# Nanobody swaps against a helix-turn-helix protein

The target was a DNA-binding helix-turn-helix protein, or possibly one domain of it.

Target sequence: MNEMIDRTSIGMKLSKLRGGKDRNKVAVDLGISVSTLGMYEQGRRIPRDEIKIKIADYYGVSVSELFYTN

The site was mostly helical, spanning the target's Lys13, Lys16 and Leu17 and its stretch from Ala56 to Leu66, which included a loop at Gly60 and Val61. The binder was a nanobody (VHH), and both chains were numbered sequentially rather than by an antibody scheme.

Starting design: QVQLVESGGGSVQAGGSLRLSCAASGVTSSIRRMGWFRQAPGKQREFVAAINTRSGNTYYADSVKGRFTITRDNAKNTMYLQMDSLKPEDTAVYYCNANVLSSDFTLIDYWGQGTQVTVSS

Here is the predicted structure of the unmutated complex.
């Protein structure tokens, strides 16, 4: 499937959604470490499904829009 | 465009309650998230509470958990912040916030003009 080749696209979307907001504060709100959030935003790691749901809900987007749509 | 108008601010003694309202108008179907921020004199604006407009899930700053409750009436495009057990440190200008997702996948912030909350001991 195409999920693994989209890590850079997902990372870019996450960075745009966070924008100028402090990464530390967003990581606390999401219940993950700052370094883990950084890895997602850099495209170095894809979140597990539970975390995908939390991230999408936090930003007010759907899991599909964020993780499964180019 | 989205316009936000806060109401319900005022003065109250410590231990009291207030309910803030934020009425949204304009292209309100585009709003993905609504929330409240506050700013005391000389301090940075800080997050208070937020609600996802689709799921209804809520988020709170640690300093207000258990005392403040955010709700939304979808039919009226109005968000509320019930503030109970108020403390002098809750004194601030409270701002309504709404987030709209742009076509380039950026969250755009809309802000109200703010409403003063003063809690005296």
């Amino acid at each position: 499937m195409n999920e693994m080749i989209d890590r850079t696209s997902i990372g870019m979307k996450l960075s745009k959604l966070r924008g100028g907001k402090d990464r530390n504060k967003v990581a606390v709100d999401l219940g993950i470490s700052v370094s883990t959030l950084g890895m997602y935003e850099q495209g170095r790691r894809i979140p597990r499904d539970e975390i995908k749901i939390k991230i999408a809900d936090y930003y007010g987007v759907s899991v599909s829009e964020l993780f499964y749509t180019n | 465009q989205v316009q936000l108008v806060e109401s319900g601010g005022g003065s109250v003694q410590a231990g009291g309650s207030l309910r803030l309202s934020c009425a949204a108008s304009g292209v309100t179907s585009s709003i993905r998230r609504m929330g409240w921020f506050r700013q005391a004199p000389g301090k940075q604006r800080e997050f208070v509470a937020a609600i996802n407009t689709r799921s209804g899930n809520t988020y709170y700053a640690d300093s207000v958990k258990g005392r403040f409750t955010i709700t939304r009436d979808n039919a009226k495009n109005t968000m509320y912040l019930q503030m109970d057990s108020l403390k002098p440190e809750d004194t601030a200008v409270y701002y309504c916030n709404a987030n709209v997702l742009s076509s380039d996948f950026t969250l755009i912030d809309y802000w109200g003009q703010g409403t003063q909350v003063t809690v005296s001991s």

All structures and outcomes came from comparing computer predictions, and none was measured. Each round was built on and judged against the reference, the best design up to that point.

## Round 1: N52L and T106V

In this binder, N52L with T106V sharply reduced predicted binding. The binder's Asn52, in CDR2, had hydrogen-bonded to the target's Asp57, including its backbone, while Thr106 in CDR3 only grazed the target's Lys16. The variant had no reliable pose. Leucine's side chain cannot hydrogen-bond, making N52L the likelier cause, though the swaps were not separated.

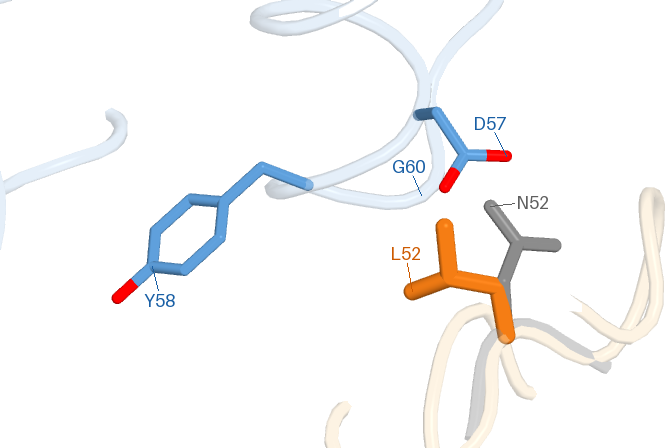
N52L overlaid on the reference pose near the target's Asp57, Tyr58 and Gly60, with the old side chain gray, the new one orange and target residues blue. These views use one predicted model apiece and draw its polar contacts as dashes; the text counts only contacts that most of the models share.

## Round 2: N52D and L107F

With N52D and L107F, the binder was predicted to bind far more weakly than the reference. Aspartate at 52 would face the target's Asp57 with a like charge. In CDR3, phenylalanine replaced a leucine that had rested against the target's Leu17 and Tyr59. Either repulsion or crowding could explain why no convincing complex emerged.

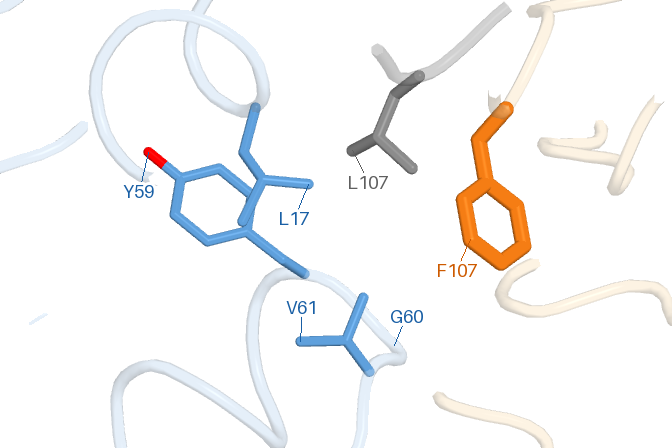
L107F overlaid on the reference pose, with the target's Leu17, Tyr59, Gly60 and Val61.

## Round 3: T58A and D104S

Predicted binding with T58A and D104S worsened greatly. The binder's Thr58, in CDR2, had no consistent target contact, and Asp104, in CDR3, had hydrogen-bonded to the target's Lys16 through its backbone. Serine retains that backbone, so the contacts did not explain why the variant could not be reliably placed.

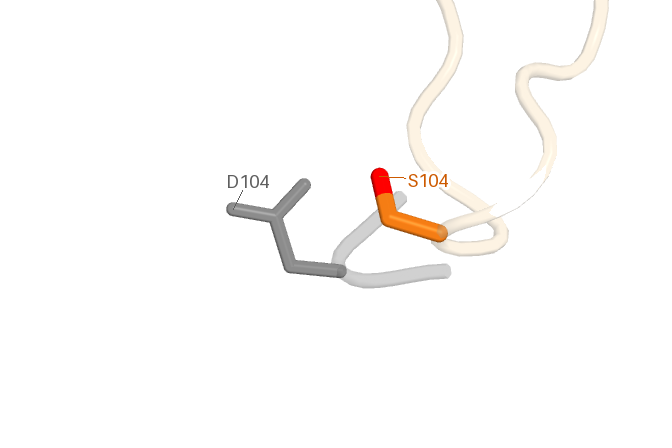
D104S overlaid on the reference pose, with no target residue close enough to draw.

## Round 4: L107Y

In this binder, L107Y cut predicted binding severely. This swap alone was enough to leave the pose uncertain. The space beside the target's Leu17 and Tyr59 apparently suited a branched aliphatic side chain better than a long, flat ring with a hydroxyl.

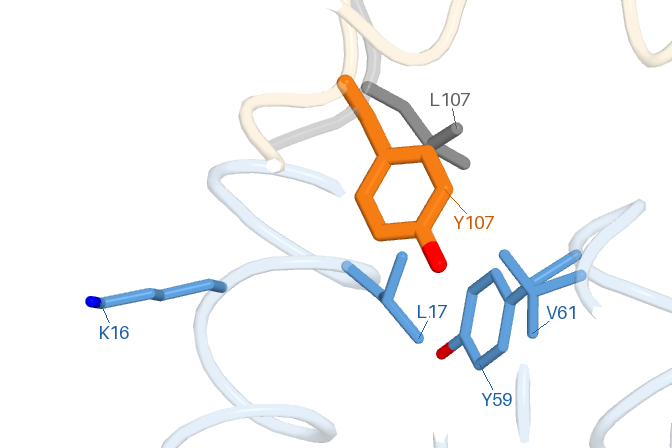
L107Y overlaid on the reference pose, with the target's Lys16, Leu17, Tyr59 and Val61.

## Round 5: T106S and L107W

The variant carrying T106S and L107W was expected to bind much more weakly than the reference. Serine removed only a methyl group from a peripheral residue, whereas tryptophan put a still larger ring where leucine had met the target's Leu17 and Tyr59. No dependable pose was found, consistent with limited room at 107.

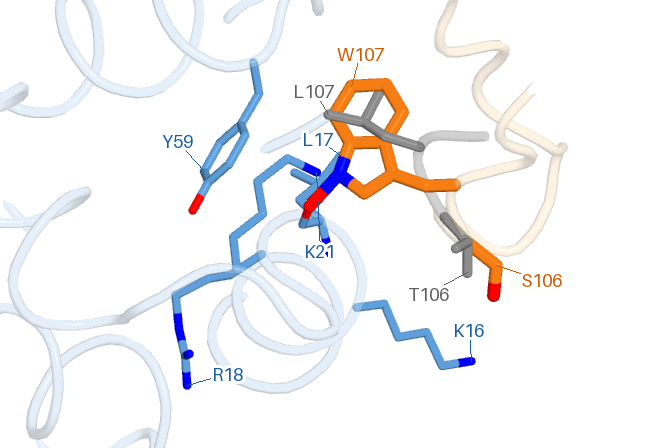
L107W and T106S, with the target's Lys16, Leu17, Arg18, Lys21 and Tyr59.

## Round 6: T28I and Y59W

Modelled binding with T28I and Y59W improved, and this design became the reference. Position 28, in CDR1, had no regular target contact before or after. In CDR2, the binder's Tyr59 had hydrogen-bonded to the target's Asp57 and lain against Tyr58; tryptophan gave up the bond and packed against both.

The binder's Arg33 also gained packing with the target's Tyr59, while Asn52 lost its packing with Asp57 but kept its hydrogen bonds. The broader ring plausibly drove the gain, although it was not tested apart from T28I.

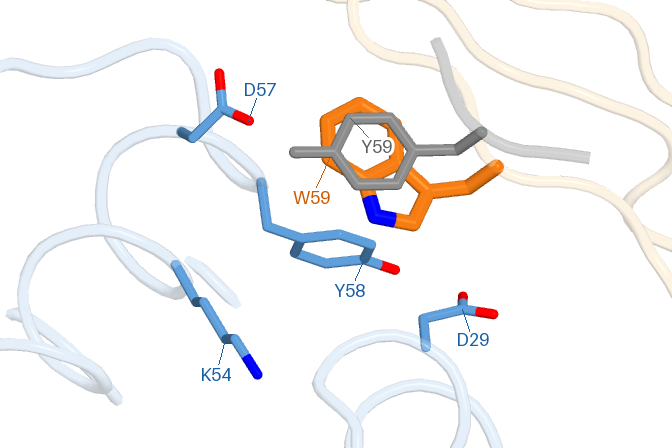
Y59W, with the target's Asp29, Lys54, Asp57 and Tyr58.

## Round 7: W59Y and F105I

In this binder, W59Y with F105I lowered predicted binding steeply and left no trustworthy pose. The first swap restored a tyrosine that the starting design had accommodated, so suspicion fell mainly on the second. Phe105, in CDR3, had nestled among the target's Lys13, Leu17, Glu65 and Leu66, and isoleucine may have been too small to span them.

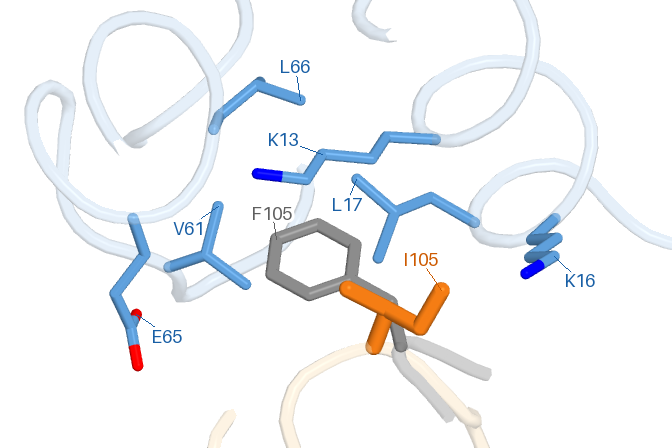
F105I overlaid on the reference pose, with the target's Lys13, Lys16, Leu17, Val61, Glu65 and Leu66.

## Round 8: F105Q and L107P

With F105Q and L107P, the binder was computed to bind far more weakly than the reference. Both original side chains had covered the target's Leu17. Glutamine brought a polar amide to this oily patch, and proline shortened the side chain and constrained the loop. Either could have accounted for the unresolved pose.

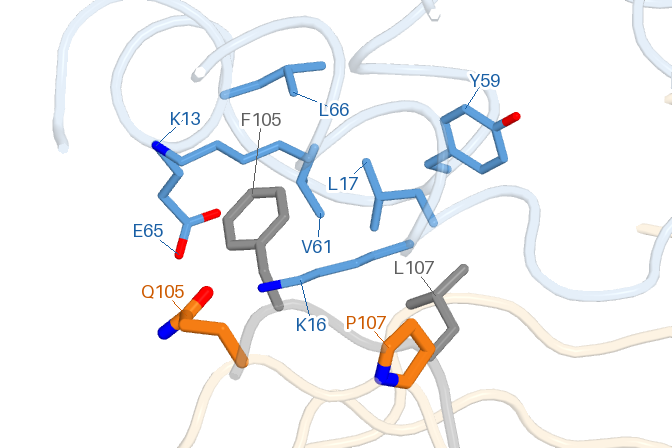
F105Q and L107P overlaid on the reference pose, with target residues including Lys13, Leu17, Tyr59 and Leu66.

## Round 9: N52Q and D104S

Predicted binding with N52Q and D104S fell a long way, and the binder's position became uncertain. Glutamine kept the amide with which Asn52 had bonded to the target's Asp57, but held it one carbon farther out. D104S again removed a negative charge near the target's Lys16. This round could not apportion the loss.

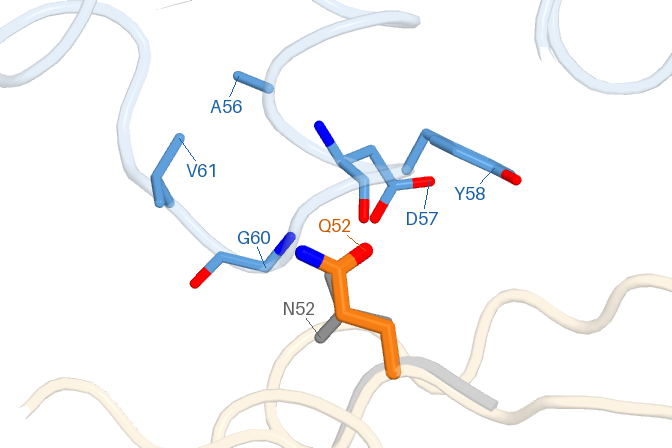
N52Q overlaid on the reference pose, with the target's Ala56, Asp57, Tyr58, Gly60 and Val61.

## Round 10: R33M and F105G

In this binder, R33M with F105G greatly weakened predicted binding. Arg33, in CDR1, had hydrogen-bonded to the backbone of the target's Tyr58 and leaned on its Tyr58 and Tyr59. Methionine lacks arginine's hydrogen-bond donors, and glycine at 105 removed the ring from beside the target's Leu17 and Leu66. With two anchors altered, no credible pose remained.

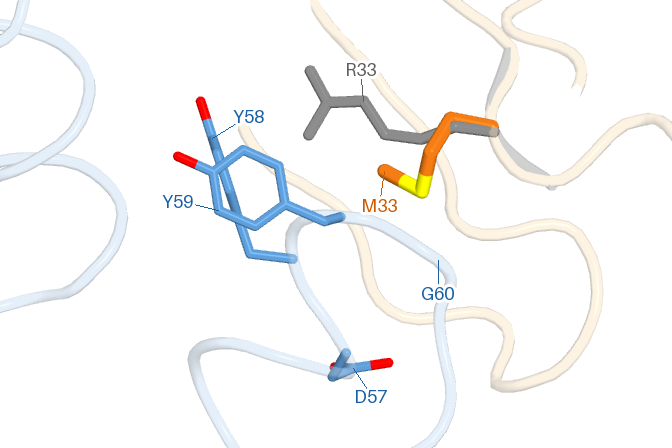
R33M overlaid on the reference pose, with the target's Asp57, Tyr58, Tyr59 and Gly60.

## Round 11: W59D

The W59D binder was predicted to bind much more weakly than the reference. Tryptophan had covered the target's Asp57 and Tyr58, but aspartate made no lasting contact, and the binder's Arg33 lost its packing with the target's Tyr59. A short acid probably offered too little surface and the wrong charge for this spot.

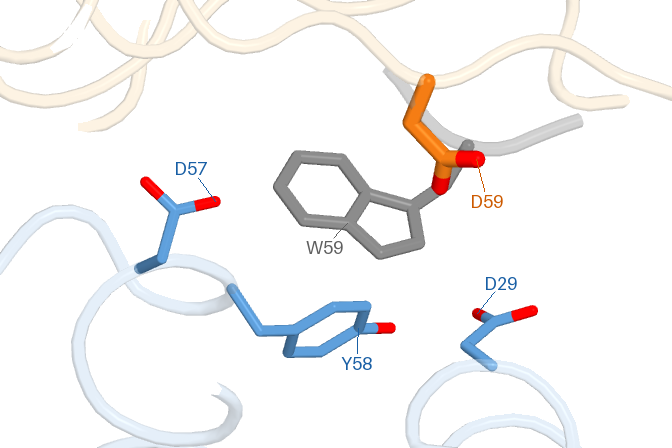
W59D, with the target's Asp29, Asp57 and Tyr58.

## Round 12: N52Q

Computed binding with N52Q alone worsened drastically, again without a well-defined pose. The swap was therefore sufficient for a loss like that in round 9. Alongside the leucine and aspartate variants, it suggested that bonding to the target's Asp57 required both a neutral amide and asparagine's exact reach.

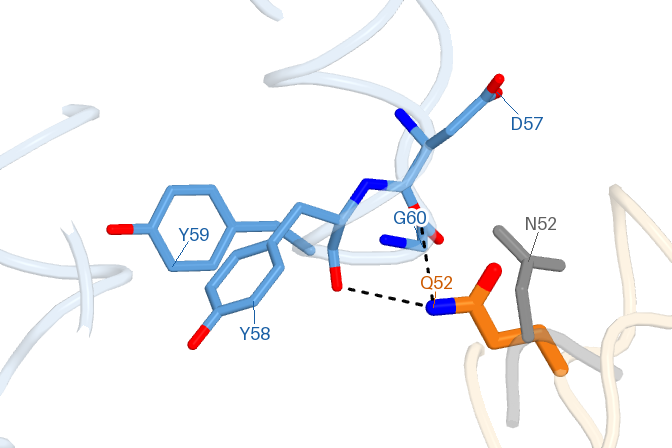
N52Q, with the target's Asp57, Tyr58, Tyr59 and Gly60.

## Round 13: R32H and F105Q

In this binder, R32H with F105Q strongly reduced predicted binding, and no placement was convincing. Arg32, in CDR1, had touched the target's Gly60, hydrogen-bonded to its backbone and formed a salt bridge with Glu65. Histidine is shorter and mostly uncharged, but glutamine at 105 also removed the ring from the target's Leu17 patch, so neither swap could be singled out.

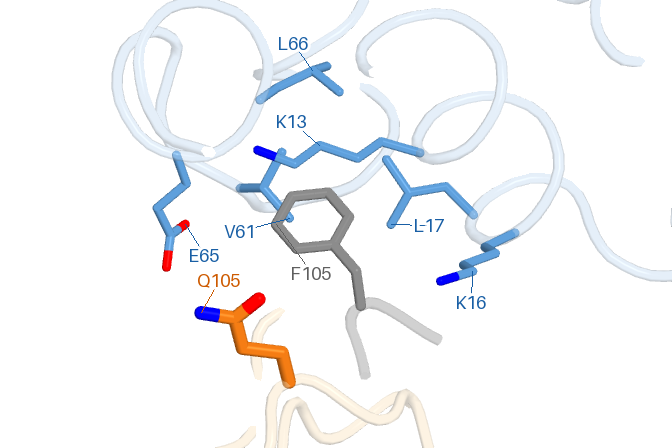
F105Q overlaid on the reference pose, with the target's Lys13, Lys16, Leu17, Val61, Glu65 and Leu66.

## Round 14: F105W

With F105W, the binder was predicted to bind more strongly than the reference, which it replaced. Tryptophan kept phenylalanine's contacts with the target's Lys13, Leu17, Glu65 and Leu66, reached Val61 as well, and formed a backbone-to-backbone hydrogen bond with Leu17. The binder's Asp104 also gained a salt bridge with the target's Lys16. The larger ring seemed to fill the patch more completely, in keeping with the losses in every variant with a smaller residue here.

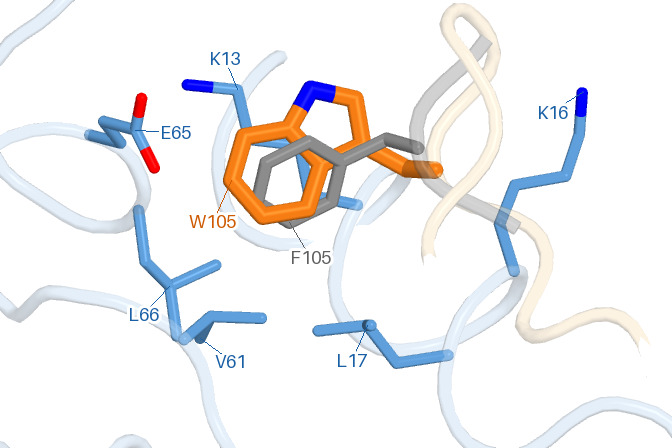
F105W, with the target's Lys13, Lys16, Leu17, Val61, Glu65 and Leu66.

## Round 15: R33V and D104W

Predicted binding with R33V and D104W dropped heavily. Valine could not reproduce Arg33's hydrogen bond to the backbone of the target's Tyr58, and tryptophan could not keep Asp104's salt bridge with the target's Lys16. Either change might have left the complex without a clear pose.

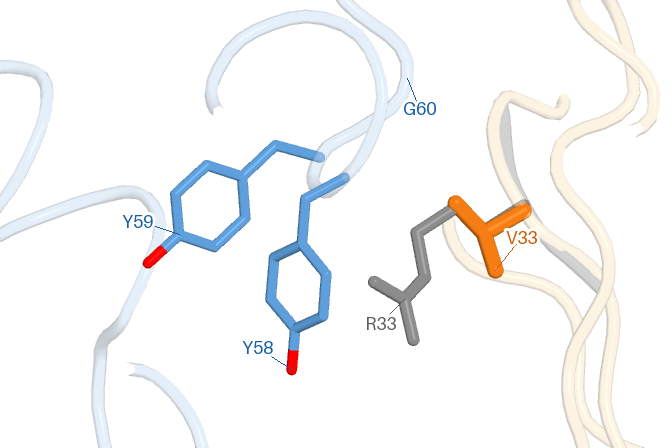
R33V overlaid on the reference pose, with the target's Tyr58, Tyr59 and Gly60.

## Round 16: R32G and N57H

In this binder, R32G with N57H boosted predicted binding, and both were carried into the new reference. Glycine gave up Arg32's hydrogen bond and packing at the target's Gly60, now only brushing it. In CDR2, histidine kept Asn57's hydrogen bond and packing with the target's Asp57.

The binder's Trp105 added contact with the target's Lys16, while Asp104 lost its salt bridge and Arg33 its packing with the target's Tyr59. These contacts did not readily explain the gain, and neither swap was tested alone.

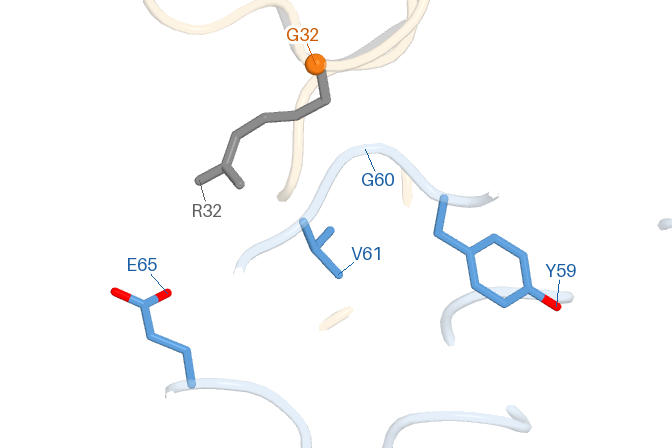
R32G, with the target's Tyr59, Gly60, Val61 and Glu65.

## Round 17: G32A and L107H

The binder with G32A and L107H was expected to bind far more weakly than the reference. Alanine added a methyl group near the target's Gly60, and histidine put a polar ring where leucine had met the target's Leu17 and Tyr59. The pose was lost, as with every earlier replacement of Leu107, so alanine's own effect stayed unknown.

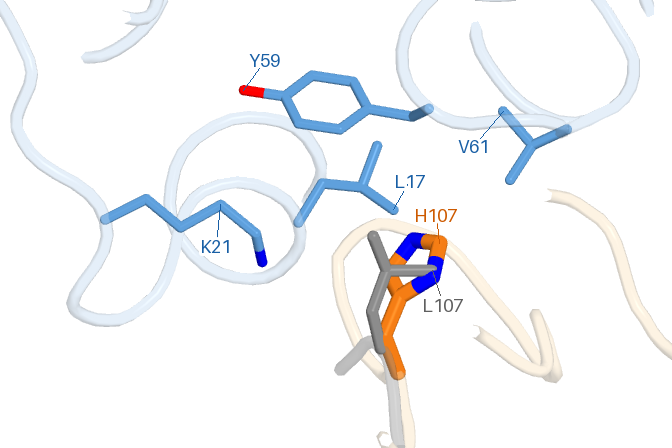
L107H overlaid on the reference pose, with the target's Leu17, Lys21, Tyr59 and Val61.

## Round 18: G32F

Modelled binding with G32F worsened sharply, with no reliable complex. Glycine had made only a glancing contact with the target's Gly60. Since arginine had been accommodated here earlier, size alone was an unlikely cause; a rigid ring may have crowded the target's loop where a flexible chain could bend away.

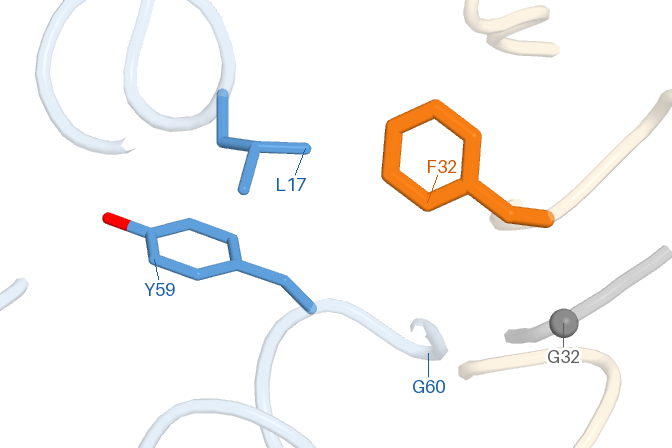
G32F overlaid on the reference pose, with the target's Leu17, Tyr59 and Gly60.

## The final design

The best design came from round 16 and carried T28I, R32G, N57H, Y59W and F105W. It was predicted to bind far better than the starting design, with a confidently modelled interface.

Final sequence: QVQLVESGGGSVQAGGSLRLSCAASGVISSIGRMGWFRQAPGKQREFVAAINTRSGHTWYADSVKGRFTITRDNAKNTMYLQMDSLKPEDTAVYYCNANVLSSDWTLIDYWGQGTQVTVSS

In the final model, the binder's Arg54 also hydrogen-bonded to the backbone of the target's Gly60, and Trp59 reached the target's Asp29.

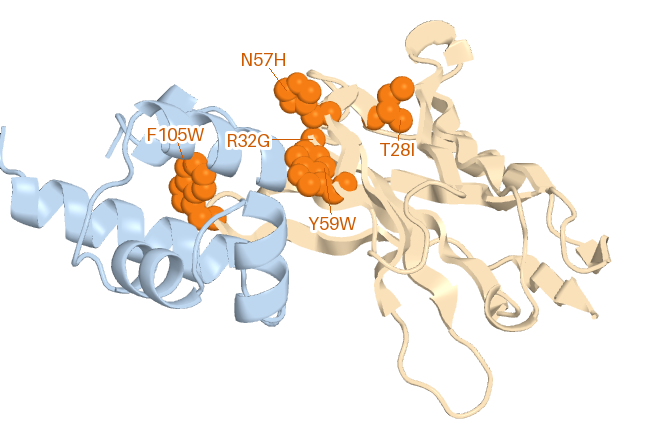
The whole final complex, with the target pale blue, the binder pale orange and side chains that differ from the start as orange spheres.

## What this target wants

The predictions favored two anchors. On the target's hydrophobic patch around Leu17, Val61 and Leu66, they preferred tryptophan at binder position 105 and leucine at 107, with Leu101 also covering Val61. Around the target's Asp57 and Tyr58, they favored hydrogen-bond donors (Arg33, Asn52, Ser55 and His57) beside a broad aromatic ring at 59. Glycine served at 32, though its benefit was not isolated.

Single swaps argued against lengthening Asn52 or placing aspartate at 59, tyrosine at 107 or phenylalanine at 32. Paired swaps gave less certain grounds for avoiding smaller residues at 105, other rings at 107, an acid or leucine at 52, and the replacement of Arg33 or Asp104.